Target: UPF0246 protein LAR_0480 from Limosilactobacillus reuteri subsp. reuteri

Target sequence: MKIIISPARTMQVDTDSLLYKDLPEFLQQTKDILGWMRSLSYDELHKVWGNCSSRLAMKNYQWLQQMDLQRKLTPAIIAFTGLQYQYMAPSVFSEDGLKYVQDNLRILSGFYGILRPFDGIIPYRLGMGDMAPVNGYKNLYDFWGEQLYHELYKNNDLVISLASVEYEKAITPYLQTQDRFIKCIFGEEINGKIKQKATLAKMARGNMVRYLAENQIQTIEGVKQFNIGGYRFREDLSTDEKLVFELVK

Starting minibinder: MRRFPILEEILTGPEGEALRREIIRRYQDIMRRGPTAESIDRLRAFLKRNLTEDKYKDAMEEHFDE

Computed backbone of the complex, before any changes:
């Protein structure tokens, strides 16, 4: 069973708390993206980054010039510091929990493709959905093509998705009839429908990863037992391809 | 306790410090009561009303959206 999650926009360097084990699988593709990003002006990069704040744009522009893909590497699972990763709290995992996530968790990235939790990475700013026509491709989805799908399904695993649509779109166009891909939805029931709020979903996804790791979950039935943060599984709103968790008020 | 180093950087002086303390107080109250879509939306509306566009983008990306 594989679990996929989104990366985060905020990141840190931490070479001391946990040691990385490997370089990323798609490091050559990352080098190609980096070379392309370095060919852009500040104004072009600011647009690629969705016109983020001037402080963030300048910080990331300067960082882009200094980046070294081989130095000061941080394990991916602790390099990302966004809300999902705060709720996951990987720094307090048991040794069994760390082994579980290394075996079962995959982090999608517009820059790295697919990361294992203990792949050594550096901070970067590039979302999968950013307008980045790398080396004549239409966008990052076109650049990555089928590569991420083939890596994820190389052993015909069941995939549980805790990723956002932005990242799922790198996989879902290539799914075959025999593939098992199950999305988890976390939300509030409003007028008979589950409405997902991004901030709350990130908290729930982080809690879900921690729950799965702490309990060594290997089955869909184990996933359905998740109830951290006031959620309950809604079988009546779920399908074979979608597990719905309702936030109970 | 969660820290907000970017708010400290972008909200300076007596007025900036007062606003930073109010933002933190509101966030802590939301977390204590259990966050909901409504309470998170109210915090975002408060930030949008009281910060410049650039500072709002910073606060949201660094602390409240990611």
């Amino acid at each position: 069973m594989k679990i996929i999650i989104s990366p985060a926009r905020t990141m840190q360097v931490d070479t001391d708390s946990l040691l990385y084990k490997d370089l990323p699988e798609f490091l050559q593709q990352t080098k190609d993206i980096l070379g392309w990003m370095r060919s852009l002006s500040y104004d072009e990069l600011h647009k690629v980054w969705g016109n983020c704040s001037s402080r963030l744009a300048m910080k990331n522009y300067q960082w882009l010039q200094q980046m070294d893909l081989q130095r000061k590497l941080t394990p991916a699972i602790i390099a990302f510091t966004g809300l999902q990763y705060q709720y996951m709290a990987p720094s307090v995992f048991s040794e069994d929990g760390l082994k579980y996530v290394q075996d079962n968790l995959r982090i999608l990235s517009g820059f790295y493709g697919i990361l294992r939790p203990f792949d050594g990475i550096i901070p970067y700013r590039l979302g999968m959905g950013d307008m980045a026509p790398v080396n004549g491709y239409k966008n990052l989805y076109d650049f990555w093509g089928e590569q991420l799908y083939h890596e994820l399904y190389k052993n015909n695993d069941l995939v549980i998705s805790l990723a956002s649509v932005e990242y799922e779109k790198a996989i879902t166009p290539y799914l075959q009839t025999q593939d098992r891909f199950i999305k988890c939805i976390f939300g509030e029931e409003i007028n008979g429908k589950i409405k997902q709020k991004a901030t709350l979903a990130k908290m729930a996804r982080g809690n879900m990863v921690r729950y799965l790791a702490e309990n060594q979950i290997q089955t869909i039935e184990g996933v359905k037992q998740f109830n951290i943060g006031g959620y309950r599984f809604r079988e009546d709103l779920s399908t074979d391809e979608k597990l719905v968790f309702e936030l109970v008020k | 306790m969660r820290r907000f180093p970017i708010l400290e950087e972008i909200l300076t002086g007596p007025e900036g410090e007062a606003l930073r303390r109010e933002i933190i107080r509101r966030y802590q109250d939301i977390m204590r009561r259990g966050p909901t879509a409504e309470s998170i939306d109210r915090l975002r509306a408060f930030l949008k009303r009281n910060l410049t566009e650039d500072k709002y983008k910073d606060a949201m990306e660094e602390h409240f959206d990611e």

All structures and binding outcomes here are computed, not measured.

## Design 1

The template, meaning the best design so far, is initially the starting binder. Its Lys57 contacts target Asn51, Cys52 and Ser53. Is tyrosine in place of Lys57 harmful or helpful?

Result: Neither; the prediction is roughly neutral. Tyrosine still hydrogen-bonds to target Asn51, which may offset losing the other two neighbours.

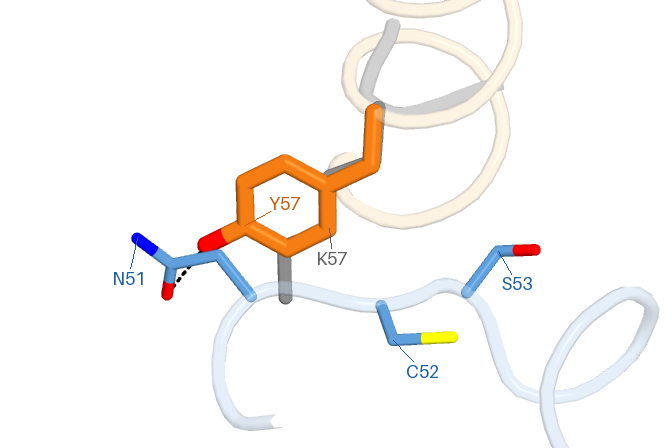
Tyrosine (orange) in place of Lys57 (gray), with target Asn51, Cys52 and Ser53 (blue). Here and below, any dashes link polar atoms that lie close in one sampled model; the text goes by what most predictions agree on, which may be fewer bonds.

## Design 2

Binder Ile10 grazes target Arg55, while Pro35 rests on target Leu200 and Met203. Lys57 meets target Asn51 through Ser53, and Asp58 bonds to target Ser53 and Arg55. How does a design with tyrosine, valine, serine and valine in their respective places rank?

Result: Far below the template in predicted binding. No reliable pose emerges, and no single change can be blamed.

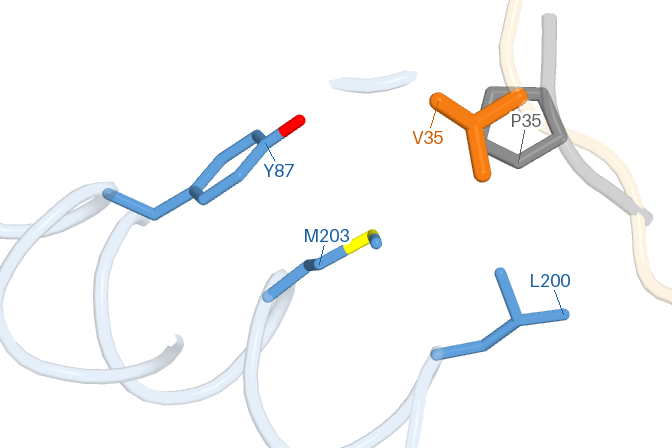
Valine in place of Pro35, with target Tyr87, Leu200 and Met203.

## Design 3

Binder Glu66 only brushes target Arg9 and Lys202. With leucine in its place, how would the binder fare?

Result: Likely better, and this becomes the template. Leu66 hydrogen-bonds through its backbone to target Thr199, and binder Glu62 gains a salt bridge to target Lys59. Removing a charge may help the tail settle.

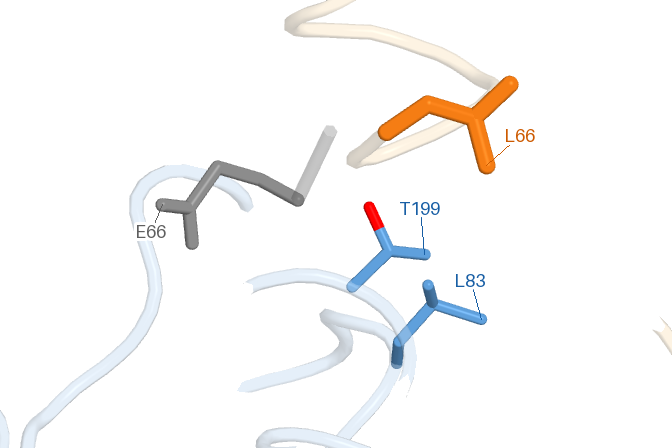
Leucine in place of Glu66, with target Leu83 and Thr199 and the old binder overlaid on the new pose.

## Design 4

Binder Ile6 leans on target Arg55, Asp29 has no steady contact, Ala37 grazes target Glu188, Lys197 and Leu200, and Arg44 lies near that lysine. Do glutamine, glutamate, serine and methionine in their respective places harm or help?

Result: They are predicted to harm. Ser37 hydrogen-bonds to target Glu188, but Gln6 hardly reaches target Arg55, and binder Ile40 leaves target Leu200. Lost packing may outweigh the new bonding.

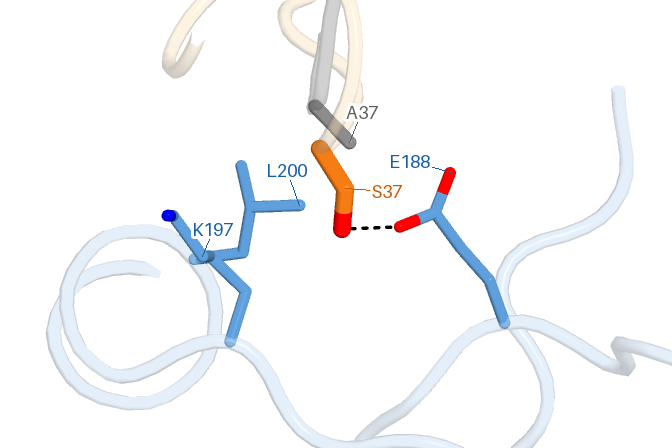
Serine in place of Ala37, with target Glu188, Lys197 and Leu200.

## Design 5

Tyr27, in the binder's second helix, has no lasting target contact. Where does tryptophan in its place rank?

Result: Level with the template, by prediction. The larger ring reaches target Leu83 and Met203, but packing lost along the binder's fourth helix may cancel the gain.

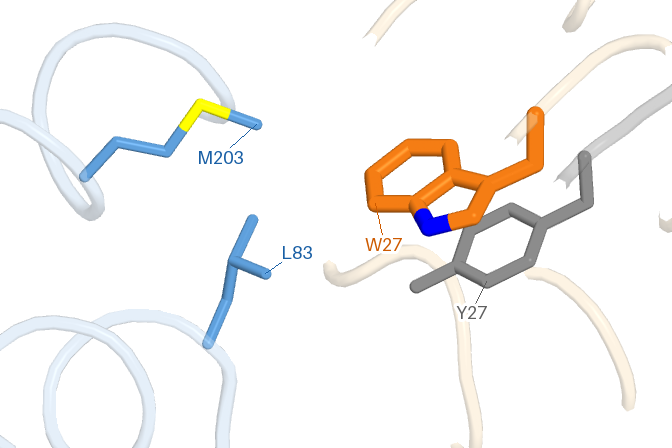
Tryptophan in place of Tyr27, with target Leu83 and Met203.

## Design 6

Ile6, in the binder's first helix, lies against target Arg55. How would histidine in its place fare?

Result: Likely worse than the template. Histidine keeps that contact, so the cost may lie elsewhere: binder Ile40 loses target Leu200, and Lys57 loses packing against target Asn51 and Cys52.

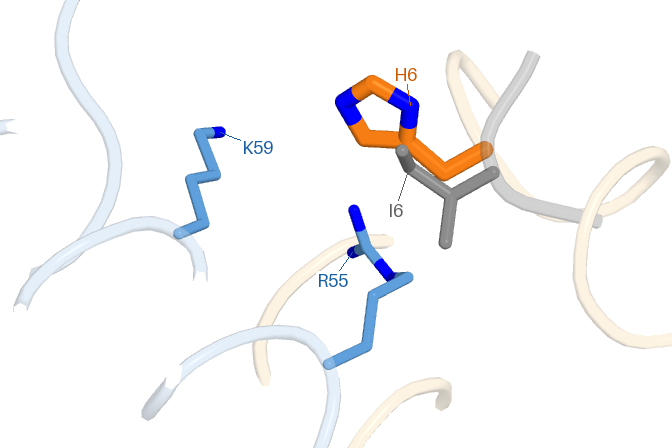
Histidine in place of Ile6, with target Arg55 and Lys59.

## Design 7

Binder Asp58 hydrogen-bonds to target Ser53 and forms a salt bridge with target Arg55. Is glutamate in its place harmful or helpful?

Result: Very harmful, as modelled. The salt bridge survives but the hydrogen bond disappears. The extra methylene probably prevents the carboxylate from serving both partners.

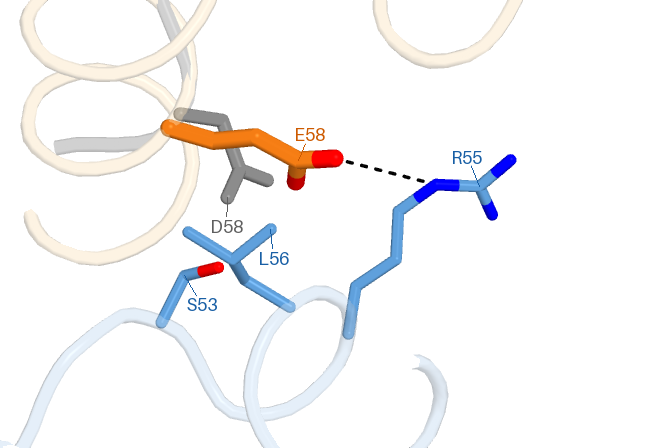
Glutamate in place of Asp58, with target Ser53, Arg55 and Leu56.

## Design 8

Binder Ile6 touches target Arg55, Gln28 has no steady partner, Asp54 meets target Ser53 and Ser54, and Leu66 bonds to target Thr199. How do arginine, asparagine, glutamate and glutamate in their respective places rank?

Result: Level with the template in computed binding. Glu54 and Glu66 keep those partners. Arg6 brings like charge near target Arg55, perhaps offset by a new salt bridge from binder Glu9 to target Lys59.

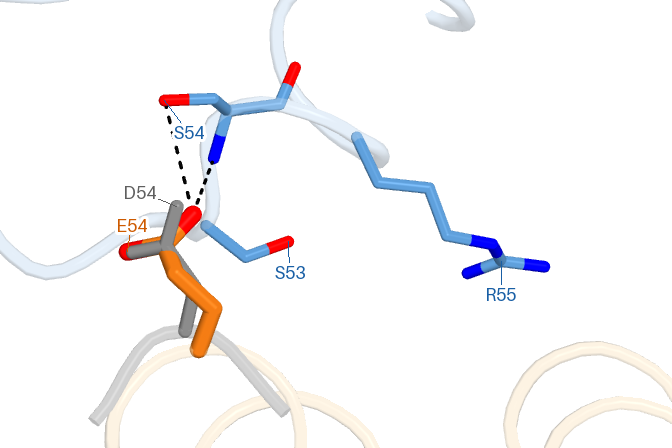
Glutamate in place of Asp54, with target Ser53, Ser54 and Arg55.

## Design 9

Binder Lys57 lies along target Asn51, Cys52 and Ser53, hydrogen-bonding to the asparagine's backbone. Were leucine in its place, how would the binder fare?

Result: Likely on par with the template. Leucine still covers target Cys52 and Ser53, suggesting that the hydrogen bond is dispensable.

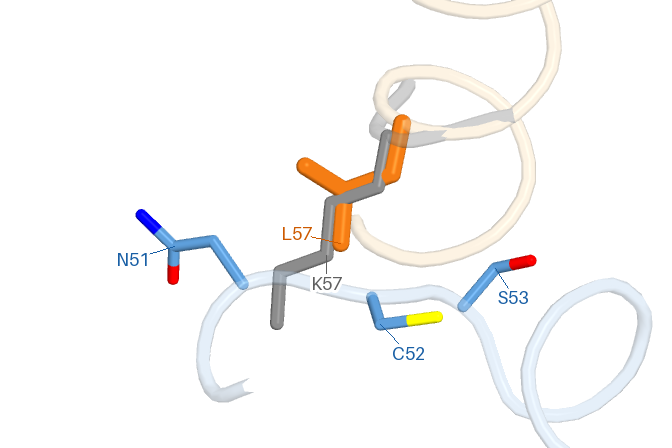
Leucine in place of Lys57, with target Asn51, Cys52 and Ser53.

## Design 10

Binder Asp54 contacts target Ser53 and Ser54, while binder Ile24, Ile30 and His63 lack steady partners. Is it harmful or helpful to put glutamate in place of Ile24 and Asp54, methionine in place of Ile30, and leucine in place of His63?

Result: Helpful, by prediction, and all four changes enter the template. Glu54 keeps the serine contacts, Leu63 brushes target Leu83, and positions 24 and 30 stay off the interface. Binder Glu9 gains a salt bridge to target Lys59, which may contribute, but no change can be credited alone.

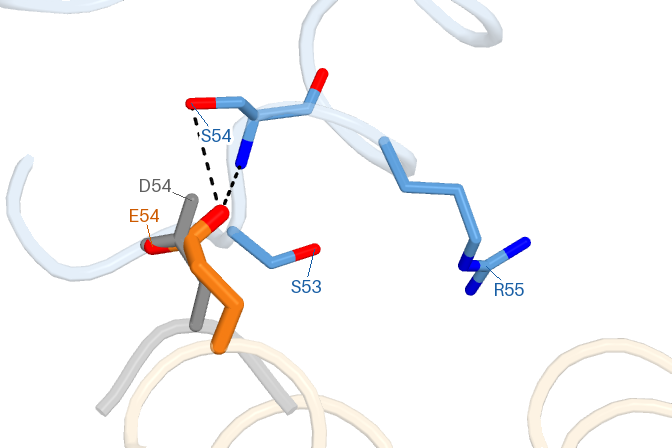
Glutamate in place of Asp54, with target Ser53, Ser54 and Arg55.

## Design 11

Asp29, in the binder's second helix, makes no consistent target contact. How should glutamate in its place rank?

Result: Level with the template, as computed. It also stays off the interface, where extra length probably matters little.

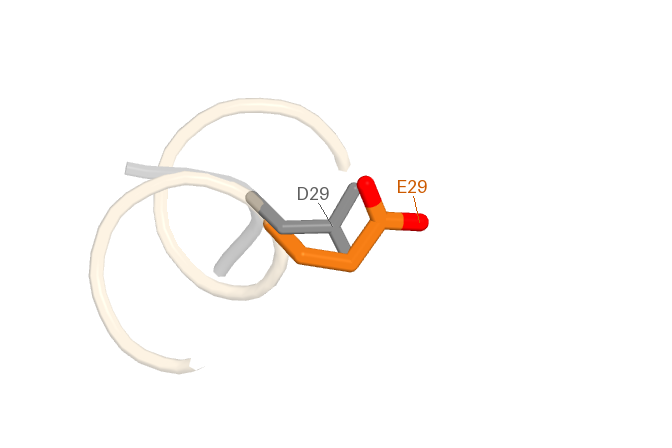
Glutamate in place of Asp29, with no target residue nearby.

## Design 12

Ala37, in the binder's third helix, rests against target Lys197. How would serine in its place fare?

Result: Likely on par with the template. Serine trades that packing for a hydrogen bond to target Glu188, apparently an even exchange.

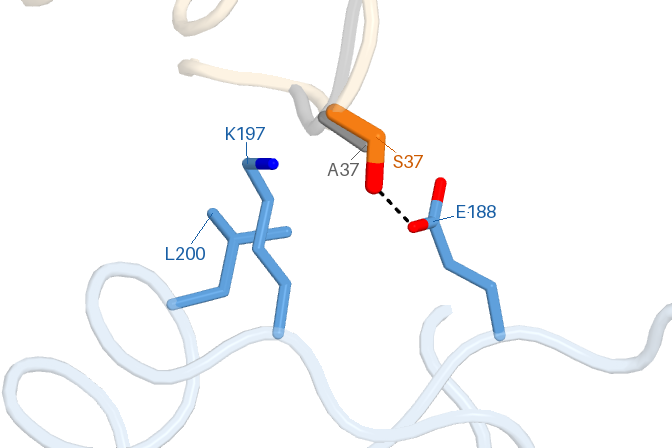
Serine in place of Ala37, with target Glu188, Lys197 and Leu200.

## Design 13

Binder Leu63 lightly touches target Leu83. Does threonine in its place harm or help?

Result: It harms predicted binding. The shorter, more polar residue has no steady contact. Even light hydrophobic contact may matter here, or threonine's branching may unsettle the helix.

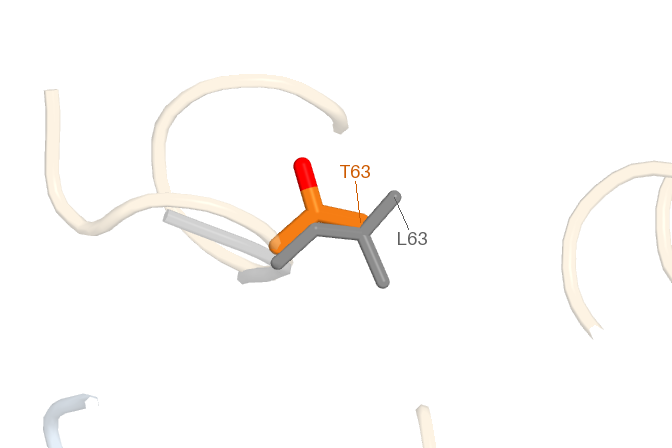
Threonine in place of Leu63, with no target residue nearby.

## Design 14

Binder Ile6 now only grazes target Arg55. Where does histidine in its place rank?

Result: Above the template in predicted binding, so it is carried forward. His6 settles against target Leu56. The same change hurts in Design 6, suggesting that the changes adopted since let the ring sit more favorably.

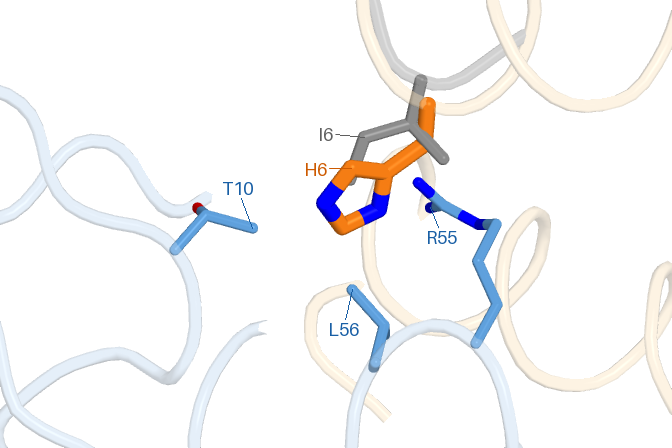
Histidine in place of Ile6, with target Thr10, Arg55 and Leu56.

## Design 15

Asn50, in the binder's third helix, has no regular target partner. How would histidine in its place fare?

Result: Likely on par with the template, presumably because histidine finds no partner either.

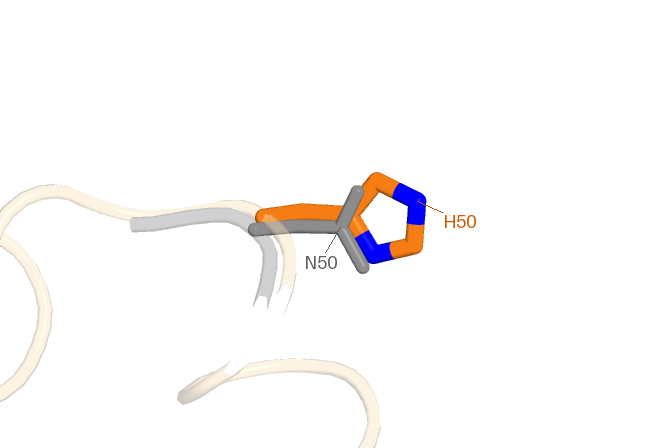
Histidine in place of Asn50, with no target residue nearby.

## Design 16

Pro35, in a binder loop, rests on target Met203. Is tyrosine in its place harmful or helpful?

Result: Harmful, as modelled. Tyrosine reaches a broad patch including target Tyr87, Leu200 and Tyr231, and hydrogen-bonds to target Met203 and Asn207. These contacts do not explain the decline; the loop may need proline's rigidity.

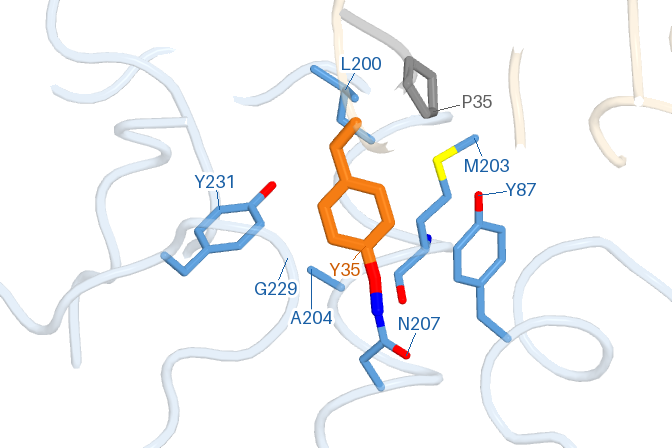
Tyrosine in place of Pro35, with target residues including Tyr87, Leu200, Met203 and Asn207.

## Design 17

Binder Ala37 still touches target Lys197. With His6 present, how does serine in place of Ala37 rank?

Result: Level with the template, by prediction. Serine keeps the packing and hydrogen-bonds to target Glu188, a bond that may merely replace one with water.

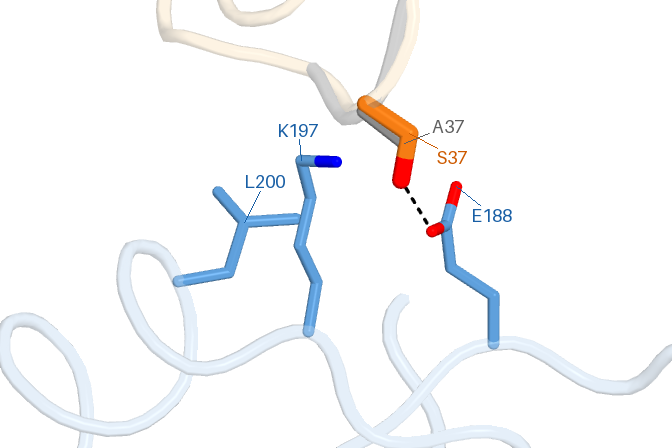
Serine in place of Ala37, with target Glu188, Lys197 and Leu200.

## Design 18

Binder Met31 rests on target Tyr87 and Met203, and Arg44 lies near target Lys197. Asp58 and Glu61 form salt bridges with target Arg55 and Arg125, respectively. How would phenylalanine, valine, tyrosine and tyrosine in those four places fare?

Result: Likely worse than the template. Phe31 adds target Leu83 and Tyr58 hydrogen-bonds to target Lys59, but both salt bridges vanish. Their loss is a plausible cause, though the changes cannot be separated.

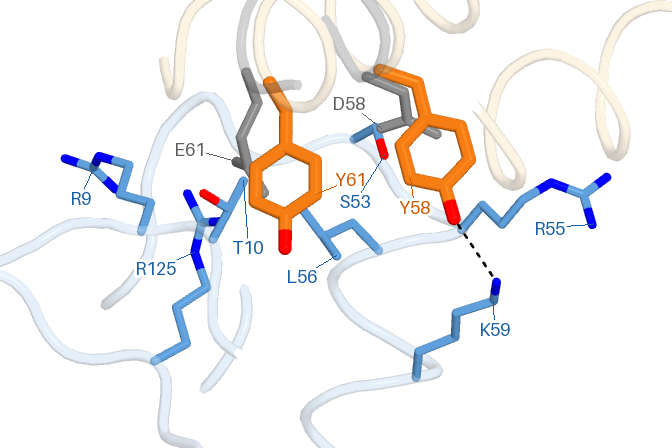
Tyrosines in place of Asp58 and Glu61, with target residues including Arg55, Lys59 and Arg125.

## What the predictions favor

Design 14 is the best overall, predicted to bind far better than the start. It carries His6, Glu24, Met30, Glu54, Leu63 and Leu66.

Final sequence: MRRFPHLEEILTGPEGEALRREIERRYQDMMRRGPTAESIDRLRAFLKRNLTEEKYKDAMEELFDL

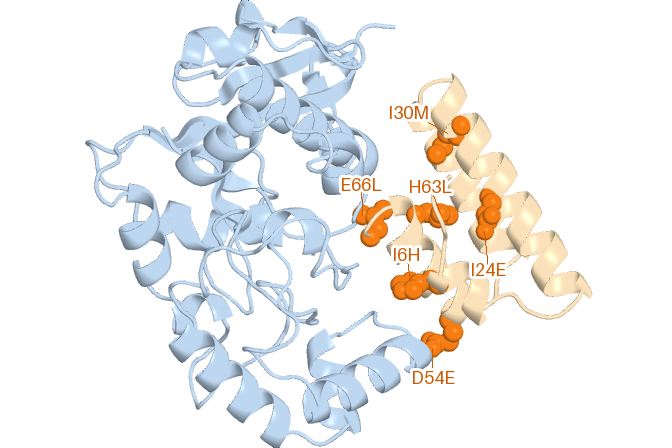
The final complex, with the target pale blue, the binder pale orange and changed side chains as orange spheres.

The predictions favor acidic residues facing the target's basic surface. Binder Asp58 pairs with target Arg55, Glu61 with target Arg125, Glu9 with target Arg55 and Lys59, Asp41 with target Lys197, and Asp65 with target Lys202. Either acid at binder position 54 can hydrogen-bond to target Ser54.

Nonpolar binder Met31, Pro35 and Ile40 cover the patch around target Leu200 and Met203. Leucine is favored at binder positions 63 and 66, and histidine at 6 only in the later template. Position 57 tolerates tyrosine or leucine, and position 37 serine.

The predictions argue against lengthening Asp58, or putting tyrosine in place of Pro35 or threonine in place of Leu63. Added contacts alone do not reliably improve modelled binding.